Researcher: How does a nanobody grip a mostly helical surface where exposed hydrophobic side chains lie among charged and polar groups? It has to cover the greasy parts without leaving the polar ones deprived of water and partners. The target is a bacterial phosphatidylserine decarboxylase, possibly just one domain of it.

The target sequence is: MHDDLNKQFREAYQKASNTKQKLPQDIMLKLYAYYKQAVQGDHFPFTPDFNIRNAFKFNAWAQLKGIPSDEAKQEYINLVNSIIK

The starting nanobody is: QWQLVESGGGLVQAGGSLRLSCTASGFDFDRLVMGWYRQTAGNEREWVALISYSGLALYADSVKGRFTISRDNAKNTVYLQMNSLKPEDTAVYYCAAADFDDEDGPDYWGQGTPVTVSS

The two are predicted to dock like this:
Amino acid sequence: MHDDLNKQFREAYQKASNTKQKLPQDIMLKLYAYYKQAVQGDHFPFTPDFNIRNAFKFNAWAQLKGIPSDEAKQEYINLVNSIIK
Amino acid sequence: QWQLVESGGGLVQAGGSLRLSCTASGFDFDRLVMGWYRQTAGNEREWVALISYSGLALYADSVKGRFTISRDNAKNTVYLQMNSLKPEDTAVYYCAAADFDDEDGPDYWGQGTPVTVSS
């Protein structure tokens, strides 16, 4: 099951990367945050000088603190498959 | 030309409430993320709350549960409801906006509205 999850995650990432659909801001932000949590885990504890856009992304990722990698992968997969054809 | 027009600042006693408003004009509002930063004397600006066009809101830990950001897209206006105010919330509050999809685009700032919370 873990290998199936990783395969589905890689497939979802490729699907999202290749799409020409224009995605809503909230969806793009959630995709970014779940991907970062899945791949890198909890966000790093530092406060860099962000522009507003990057502050949004960084803090969306930070709000997923404590979510295990496998759960983040599943949420990413679910979101991609619900929005992208 | 674009504008960000802030209002609602002032003097309030600890435990009180204020509601800040920021109206945006001259932007493509479907693309804006908006929010509030604040700055105390001698410190860098810090983010307070941010909201997407569709209403996804994010908050700094120091204000969670006390502040609520909301957006009225028909009026191109963002609000910050600040409840249970503390003296440490004293700052100049800046409305801020950015085009979410324009990675190289600038940040846009209002002139700031002062908030003073007295003990």
């Amino acid at each position: 099951m873990h290998d199936d999850l990783n395969k589905q995650f890689r497939e979802a990432y490729q699907k999202a990367s290749n799409t020409k659909q224009k995605l809503p801001q909230d969806i793009m932000l959630k995709l970014y945050a779940y991907y970062k949590q899945a791949v890198q885990g909890d966000h790093f504890p530092f406060t860099p000088d962000f522009n507003i856009r990057n502050a949004f992304k960084f803090n969306a990722w930070a709000q997923l603190k404590g979510i295990p990698s496998d759960e983040a992968k599943q949420e990413y997969i679910n979101l991609v498959n619900s929005i992208i054809k | 030309q674009w504008q960000l027009v802030e209002s609602g600042g002032g003097l309030v006693q600890a435990g009180g409430s204020l509601r800040l408003s920021c109206t945006a004009s001259g932007f493509d509002f479907d693309r804006l993320v908006m929010g509030w930063y604040r700055q105390t004397a001698g410190n860098e600006r810090e983010w307070v709350a941010l909201i997407s066009y569709s209403g996804l809101a994010l908050y700094a830990d120091s204000v969670k549960g006390r502040f609520t950001i909301s957006r009225d897209n028909a009026k191109n206006t963002v609000y910050l409801q600040m409840n249970s105010l503390k003296p440490e919330d004293t700052a100049v509050y800046y409305c801020a906006a950015a085009d979410f999809d324009d990675e190289d685009g600038p940040d846009y700032w209002g002139q700031g509205t002062p908030v003073t919370v007295s003990s």

Modeller: All structures and effects here come from computation, not from experiment. Numbering runs sequentially along each chain and follows no antibody scheme. Each mutant is compared with the parent, meaning the best design up to that point.

Researcher: What does F100Y do in the binder's CDR3?

Modeller: Predicted affinity decreases. In the parent, Phe100 lies against the target's Gln25, Met28 and Leu29, and its backbone hydrogen bonds to target Arg53. Tyrosine adds only a hydroxyl, which may be costly to bury beside methionine and leucine, but the mutant cannot be placed reliably enough to tell. Phe100 stays.

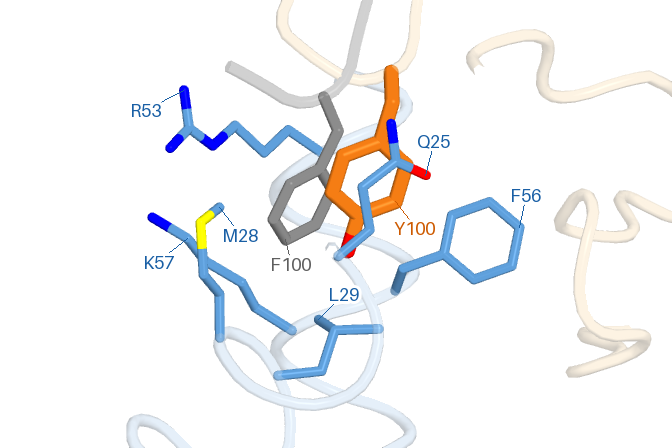
F100Y is shown with the old side chain in gray, the new one in orange and target residues, including Gln25, Met28, Leu29 and Arg53, in blue. Here and below, any dashes link polar atoms that lie close in one sampled model; only those that persist from model to model count as bonds in the text.

Researcher: And L58A, in CDR2?

Modeller: It is expected to reduce affinity, so the leucine is kept. Leu58 spans the target's Phe56, Asn59, Ala60 and Gln63 along one helix. The mutant's position is uncertain, though a lone methyl group is probably too short to cover that stretch.

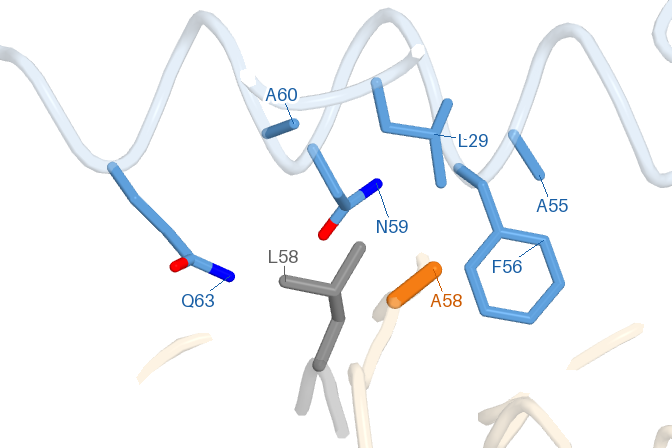
L58A is shown with target Phe56, Asn59, Ala60 and Gln63.

Researcher: How does F100Q fare?

Modeller: This mutation lowers predicted affinity and is dropped. Glutamine puts a flexible, polar amide where a flat hydrocarbon ring meets target Met28 and Leu29. No dependable model of the complex emerges, so the loss of hydrophobic packing is an inference.

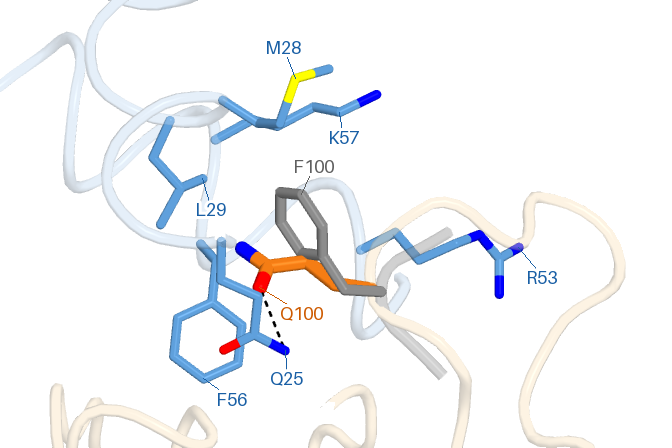
F100Q appears beside target Gln25, Met28, Leu29 and Arg53.

Researcher: What about A96V, at the base of CDR3?

Modeller: Predicted affinity is about unchanged. Ala96 only grazes target Ile52, whereas the larger valine packs against it. However, the binder's framework Tyr37 loses its own contact with Ile52, so one contact seems to replace another. The parent keeps alanine.

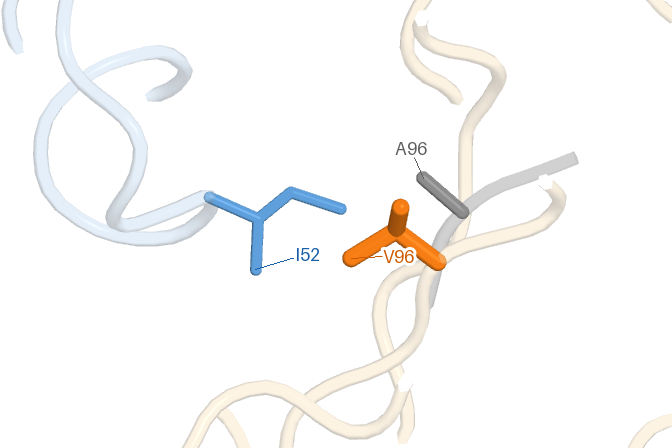
A96V is drawn with target Ile52.

Researcher: In CDR1, what follows from R31S?

Modeller: A decrease in predicted affinity, so Arg31 remains. It hydrogen bonds to target Gln25 through its backbone, which serine could in principle do too. With no trustworthy placement for the mutant, the contacts do not explain the loss.

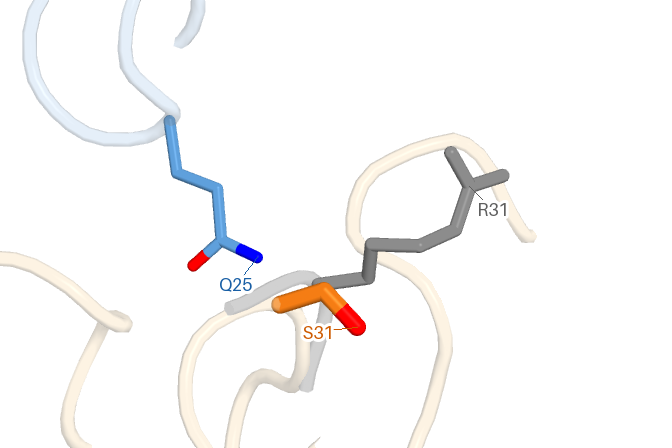
R31S, laid onto the parent's pose, is shown with target Gln25.

Researcher: What happens with F100K?

Modeller: Affinity is expected to fall, and the parent stands. Lysine has a hydrocarbon stem, but it ends in a charge and lacks the ring's broad face. That probably suits target Met28 and Leu29 poorly, especially with the target's positive Arg53 nearby, although where the lysine would sit is unresolved.

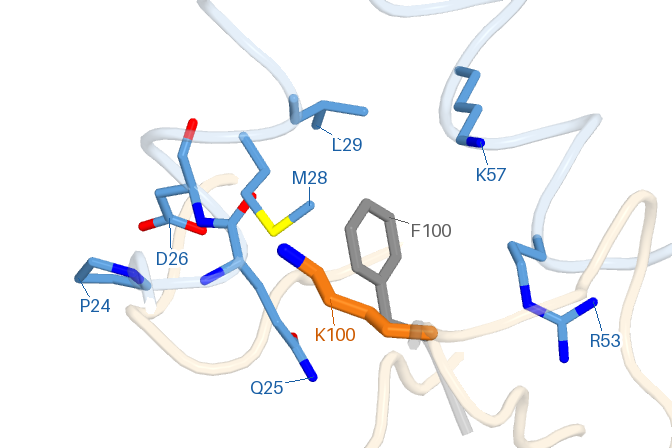
F100K, laid onto the parent's pose, appears with target Gln25, Met28, Leu29 and Arg53.

Researcher: And L50V, in CDR2?

Modeller: It is predicted to reduce affinity. Leu50 rests on a hydrophobic cluster formed by the target's Ile52, Ala55 and Phe56. Valine is also nonpolar, but it is shorter and branches next to the backbone, so it may not reach. The mutant's geometry is too uncertain to confirm this, and leucine stays.

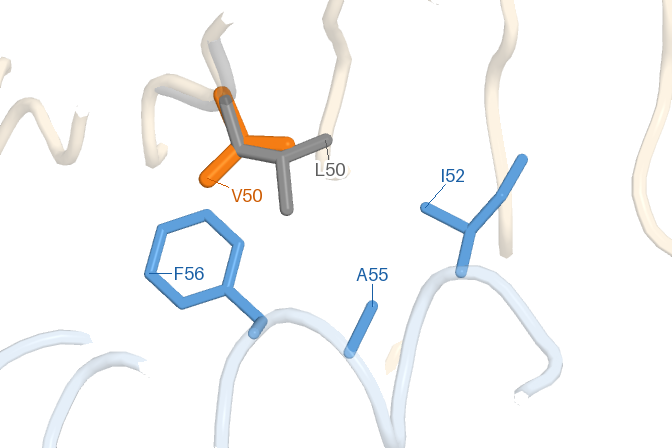
L50V is overlaid on the parent's pose beside target Ile52, Ala55 and Phe56.

Researcher: D102R reverses a charge in CDR3. What is the result?

Modeller: Predicted affinity stays about level, though with some doubt because the mutant has no reliable binding pose. Asp102 hydrogen bonds to target Arg53 through its backbone, which may be why the side chain's charge matters little. The mutation is not carried forward.

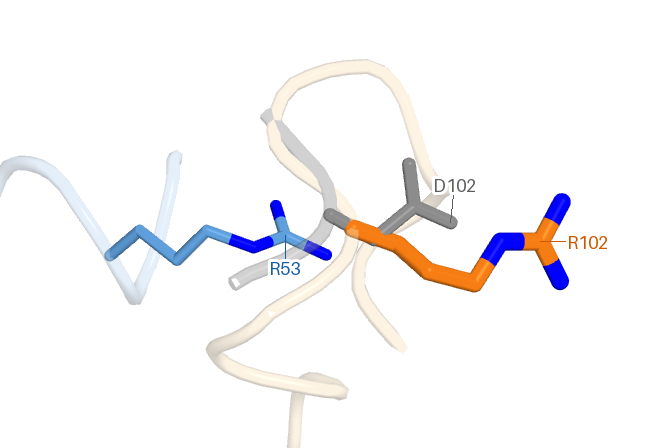
D102R is shown with target Arg53.

Researcher: What does Y53A do in CDR2?

Modeller: It makes little difference to predicted affinity. Tyr53 forms a backbone hydrogen bond to target Gln25, and alanine preserves it. The main chain appears to do the work here, with little help from the ring. The parent retains tyrosine.

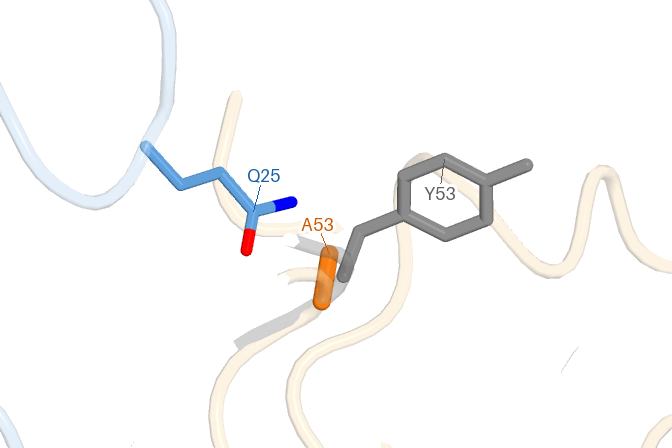
Y53A appears beside target Gln25.

Researcher: How about D107Q, in CDR3?

Modeller: Predicted affinity decreases, and Asp107 is kept. The aspartate packs against target Asn51 and Ile52 and hydrogen bonds to the backbone of Ile52. A short carboxylate is a good acceptor for a backbone NH, and the longer, neutral glutamine may fit less well. That is tentative, since the mutant cannot be positioned with confidence.

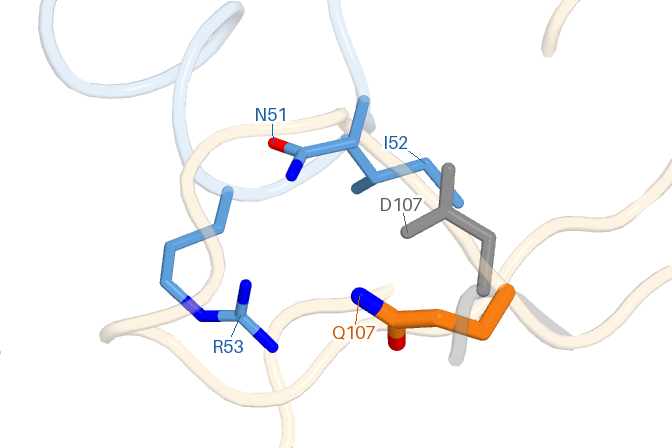
D107Q is overlaid on the parent's pose with target Asn51, Ile52 and Arg53.

Researcher: What comes of L56F, in CDR2?

Modeller: It is expected to enhance affinity. The binder's Leu56 packs only against target Asp26, while phenylalanine also reaches Leu29 and the target's own Phe56. The broader ring thus bridges hydrophobic side chains on two helices, which plausibly outweighs the loss of the hydrogen bond from binder Ser52 to Asp26. This mutant becomes the parent.

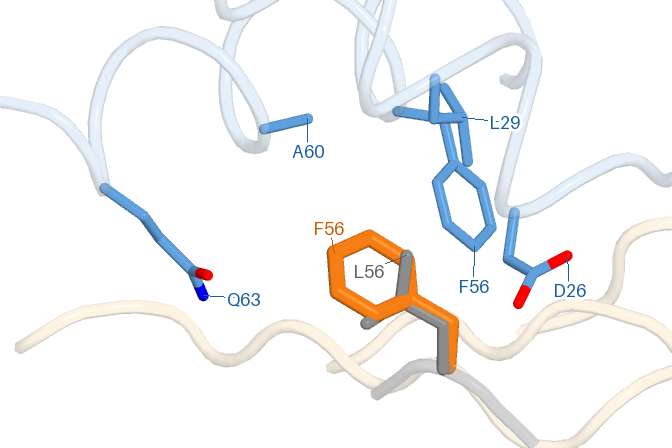
L56F is shown with target Asp26, Leu29 and Phe56.

Researcher: On that parent, what does L58Y do?

Modeller: Predicted affinity holds roughly steady. Tyrosine covers the same target residues as leucine: Phe56, Asn59, Ala60 and Gln63. Elsewhere, binder Ser52 regains its bond to target Asp26, and binder Leu50 and Ala98 pick up target Ile52 and Arg53, respectively. In exchange, binder Phe56 leaves target Leu29, and binder Ala96 and Ala98 leave Ile52. These shifts appear to cancel, and Leu58 stays.

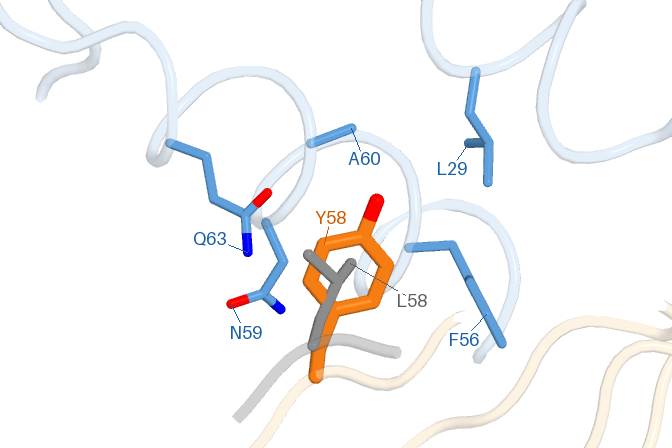
L58Y is drawn with target Phe56, Asn59, Ala60 and Gln63.

Researcher: And L58M?

Modeller: Methionine is expected to reduce affinity and is not adopted. It keeps target Phe56 and Asn59 but misses Ala60 and Gln63. Binder Phe56 also loses target Asp26 and Leu29, binder Ala98 loses target Ile52, and binder Arg31 approaches the like charge of target Lys22. The bond from binder Ser52 to Asp26 returns, apparently without compensating. Taken with alanine and tyrosine, this suggests that position 58 needs to cover the whole stretch of helix.

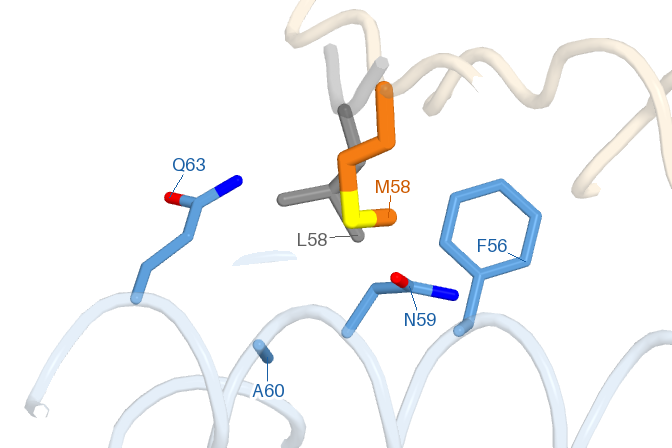
L58M appears with target Phe56, Asn59, Ala60 and Gln63.

Researcher: Back in CDR3, what about F100V?

Modeller: Predicted affinity drops, so Phe100 remains against target Gln25, Met28 and Leu29. The mutant yields no clear bound arrangement, but valine is nonpolar, so hydrophobicity alone seems insufficient. Alongside tyrosine, glutamine and lysine, it points to a need for a large, flat side chain without a polar tip.

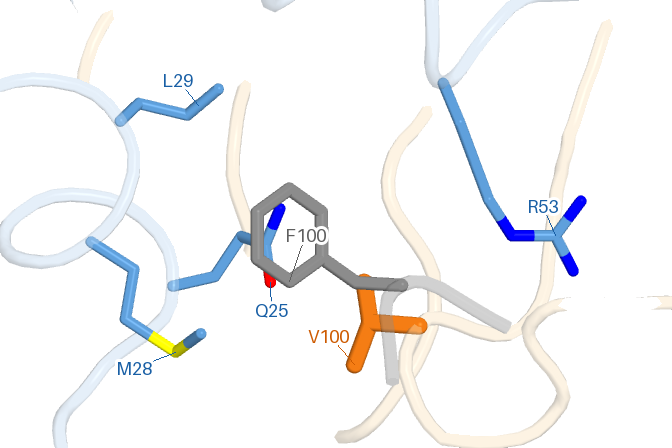
F100V is shown with target Gln25, Met28, Leu29 and Arg53.

Researcher: What do R31L and L32Q do together in CDR1?

Modeller: They are expected to reduce affinity greatly, and neither is kept. In the parent, Arg31 makes its backbone bond to target Gln25, which Leu32 only brushes. Exchanging polar and nonpolar character at adjacent positions might disturb the loop, but the mutant has no credible placement. These light contacts do not account for so large a loss, and neither mutation can be singled out.

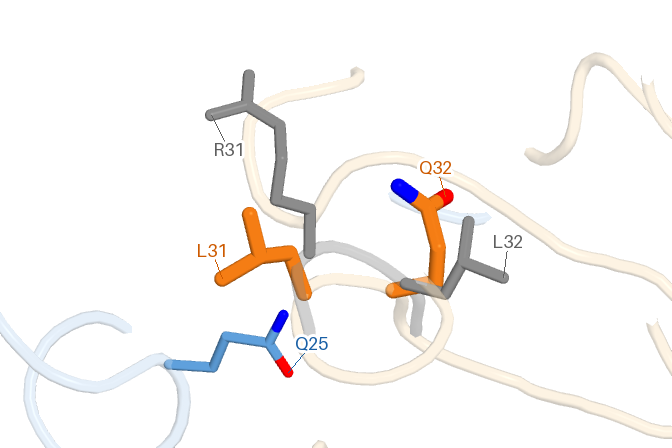
R31L and L32Q are laid onto the parent's pose beside target Gln25.

Researcher: How does S54E fare in CDR2?

Modeller: Predicted affinity increases greatly. Ser54 hardly reaches target Asp26 in this parent. Glutamate extends along the target's Pro24, Gln25 and Asp26 and hydrogen bonds to the backbone of the latter two. They begin a helix, where exposed NH groups typically welcome a carboxylate. Such capping probably outweighs both the nearby negative charge of Asp26 and the lost contact between binder Leu50 and target Ala55. Glu54 joins Phe56 in the parent.

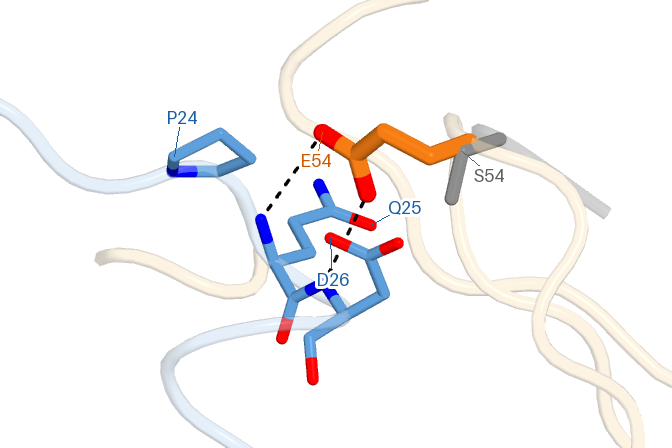
S54E is drawn with target Pro24, Gln25 and Asp26.

Researcher: What about D30S with V33I, both in CDR1?

Modeller: The pair is expected to enhance affinity, and both are carried forward. Ser30 keeps the backbone bond that Asp30 makes to target Gln25. Val33 packs only against target Phe56, whereas isoleucine, one carbon larger, also meets target Ile52 and Arg53. Binder Leu50 regains target Ala55 as well. Fuller packing is a plausible cause, but removing a charge at position 30 may contribute, and the effects cannot be separated.

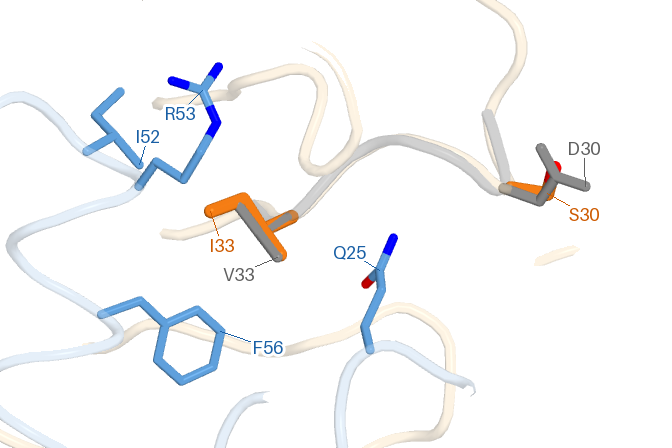
V33I and D30S appear with target Gln25, Ile52, Arg53 and Phe56.

Researcher: And E103Y with D107Q, in CDR3?

Modeller: Together they lower predicted affinity, so the parent stands. Glu103 has a backbone bond to target Arg53, which Tyr103 scarcely contacts. Gln107 keeps the aspartate's contacts with target Asn51 and Ile52 and adds a bond to the backbone of target Phe50, while binder Tyr37 gains bonds to the target backbone at Asp49 and Phe50. Yet binder Ala96, Ala98 and Trp109 all lose Ile52, and binder Arg31 nears the positive target Lys22. The added hydrogen bonds seem not to repay the lost packing. D107Q alone is unfavorable in an earlier parent, but the share due to E103Y is unknown.

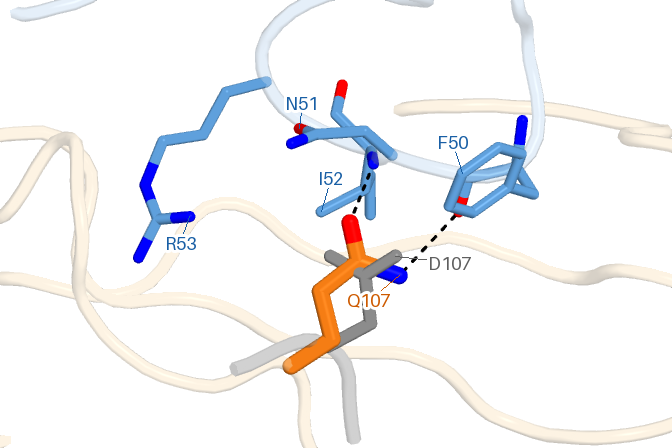
D107Q is shown with target Phe50, Asn51, Ile52 and Arg53.

Researcher: Which design ranks highest overall?

Modeller: The one carrying D30S, V33I, S54E and L56F, whose predicted affinity is far above that of the start and whose interface is modelled with confidence.

Its sequence is: QWQLVESGGGLVQAGGSLRLSCTASGFDFSRLIMGWYRQTAGNEREWVALISYEGFALYADSVKGRFTISRDNAKNTVYLQMNSLKPEDTAVYYCAAADFDDEDGPDYWGQGTPVTVSS

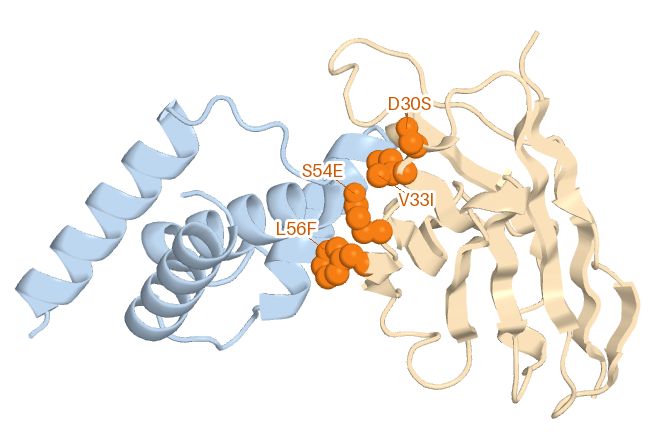
The whole final complex is shown with the target in pale blue, the binder in pale orange and the side chains that differ from the start as orange spheres.

Researcher: So what does this target want from a binder?

Modeller: The predictions favor well-fitted hydrophobic cover over two helices. On the binder, that means phenylalanine at 100 against target Met28 and Leu29, phenylalanine at 56 bridging target Leu29 and Phe56, and leucine or tyrosine at 58 reaching target Ala60 and Gln63. Binder Leu50 and Ile33, the latter assessed only alongside Ser30, fill in around target Phe56, while binder Tyr37, Ala96, Ala98 and Trp109 surround target Ile52.

They also favor carboxylates that meet the target's backbone, with binder Glu54 at the start of one helix and Asp107 at the start of the other. Binder Asp101 adds a salt bridge to target Lys22, though no mutant tests it. Binder positions 53 and 96, and less certainly 102, tolerate the substitutions considered without benefit. The changes to avoid, by these predictions, are polar or smaller side chains at 100, shorter ones at 50 or 58, methionine at 58, glutamine at 107, replacing Arg31, and trading away the packing around target Ile52 for extra hydrogen bonds.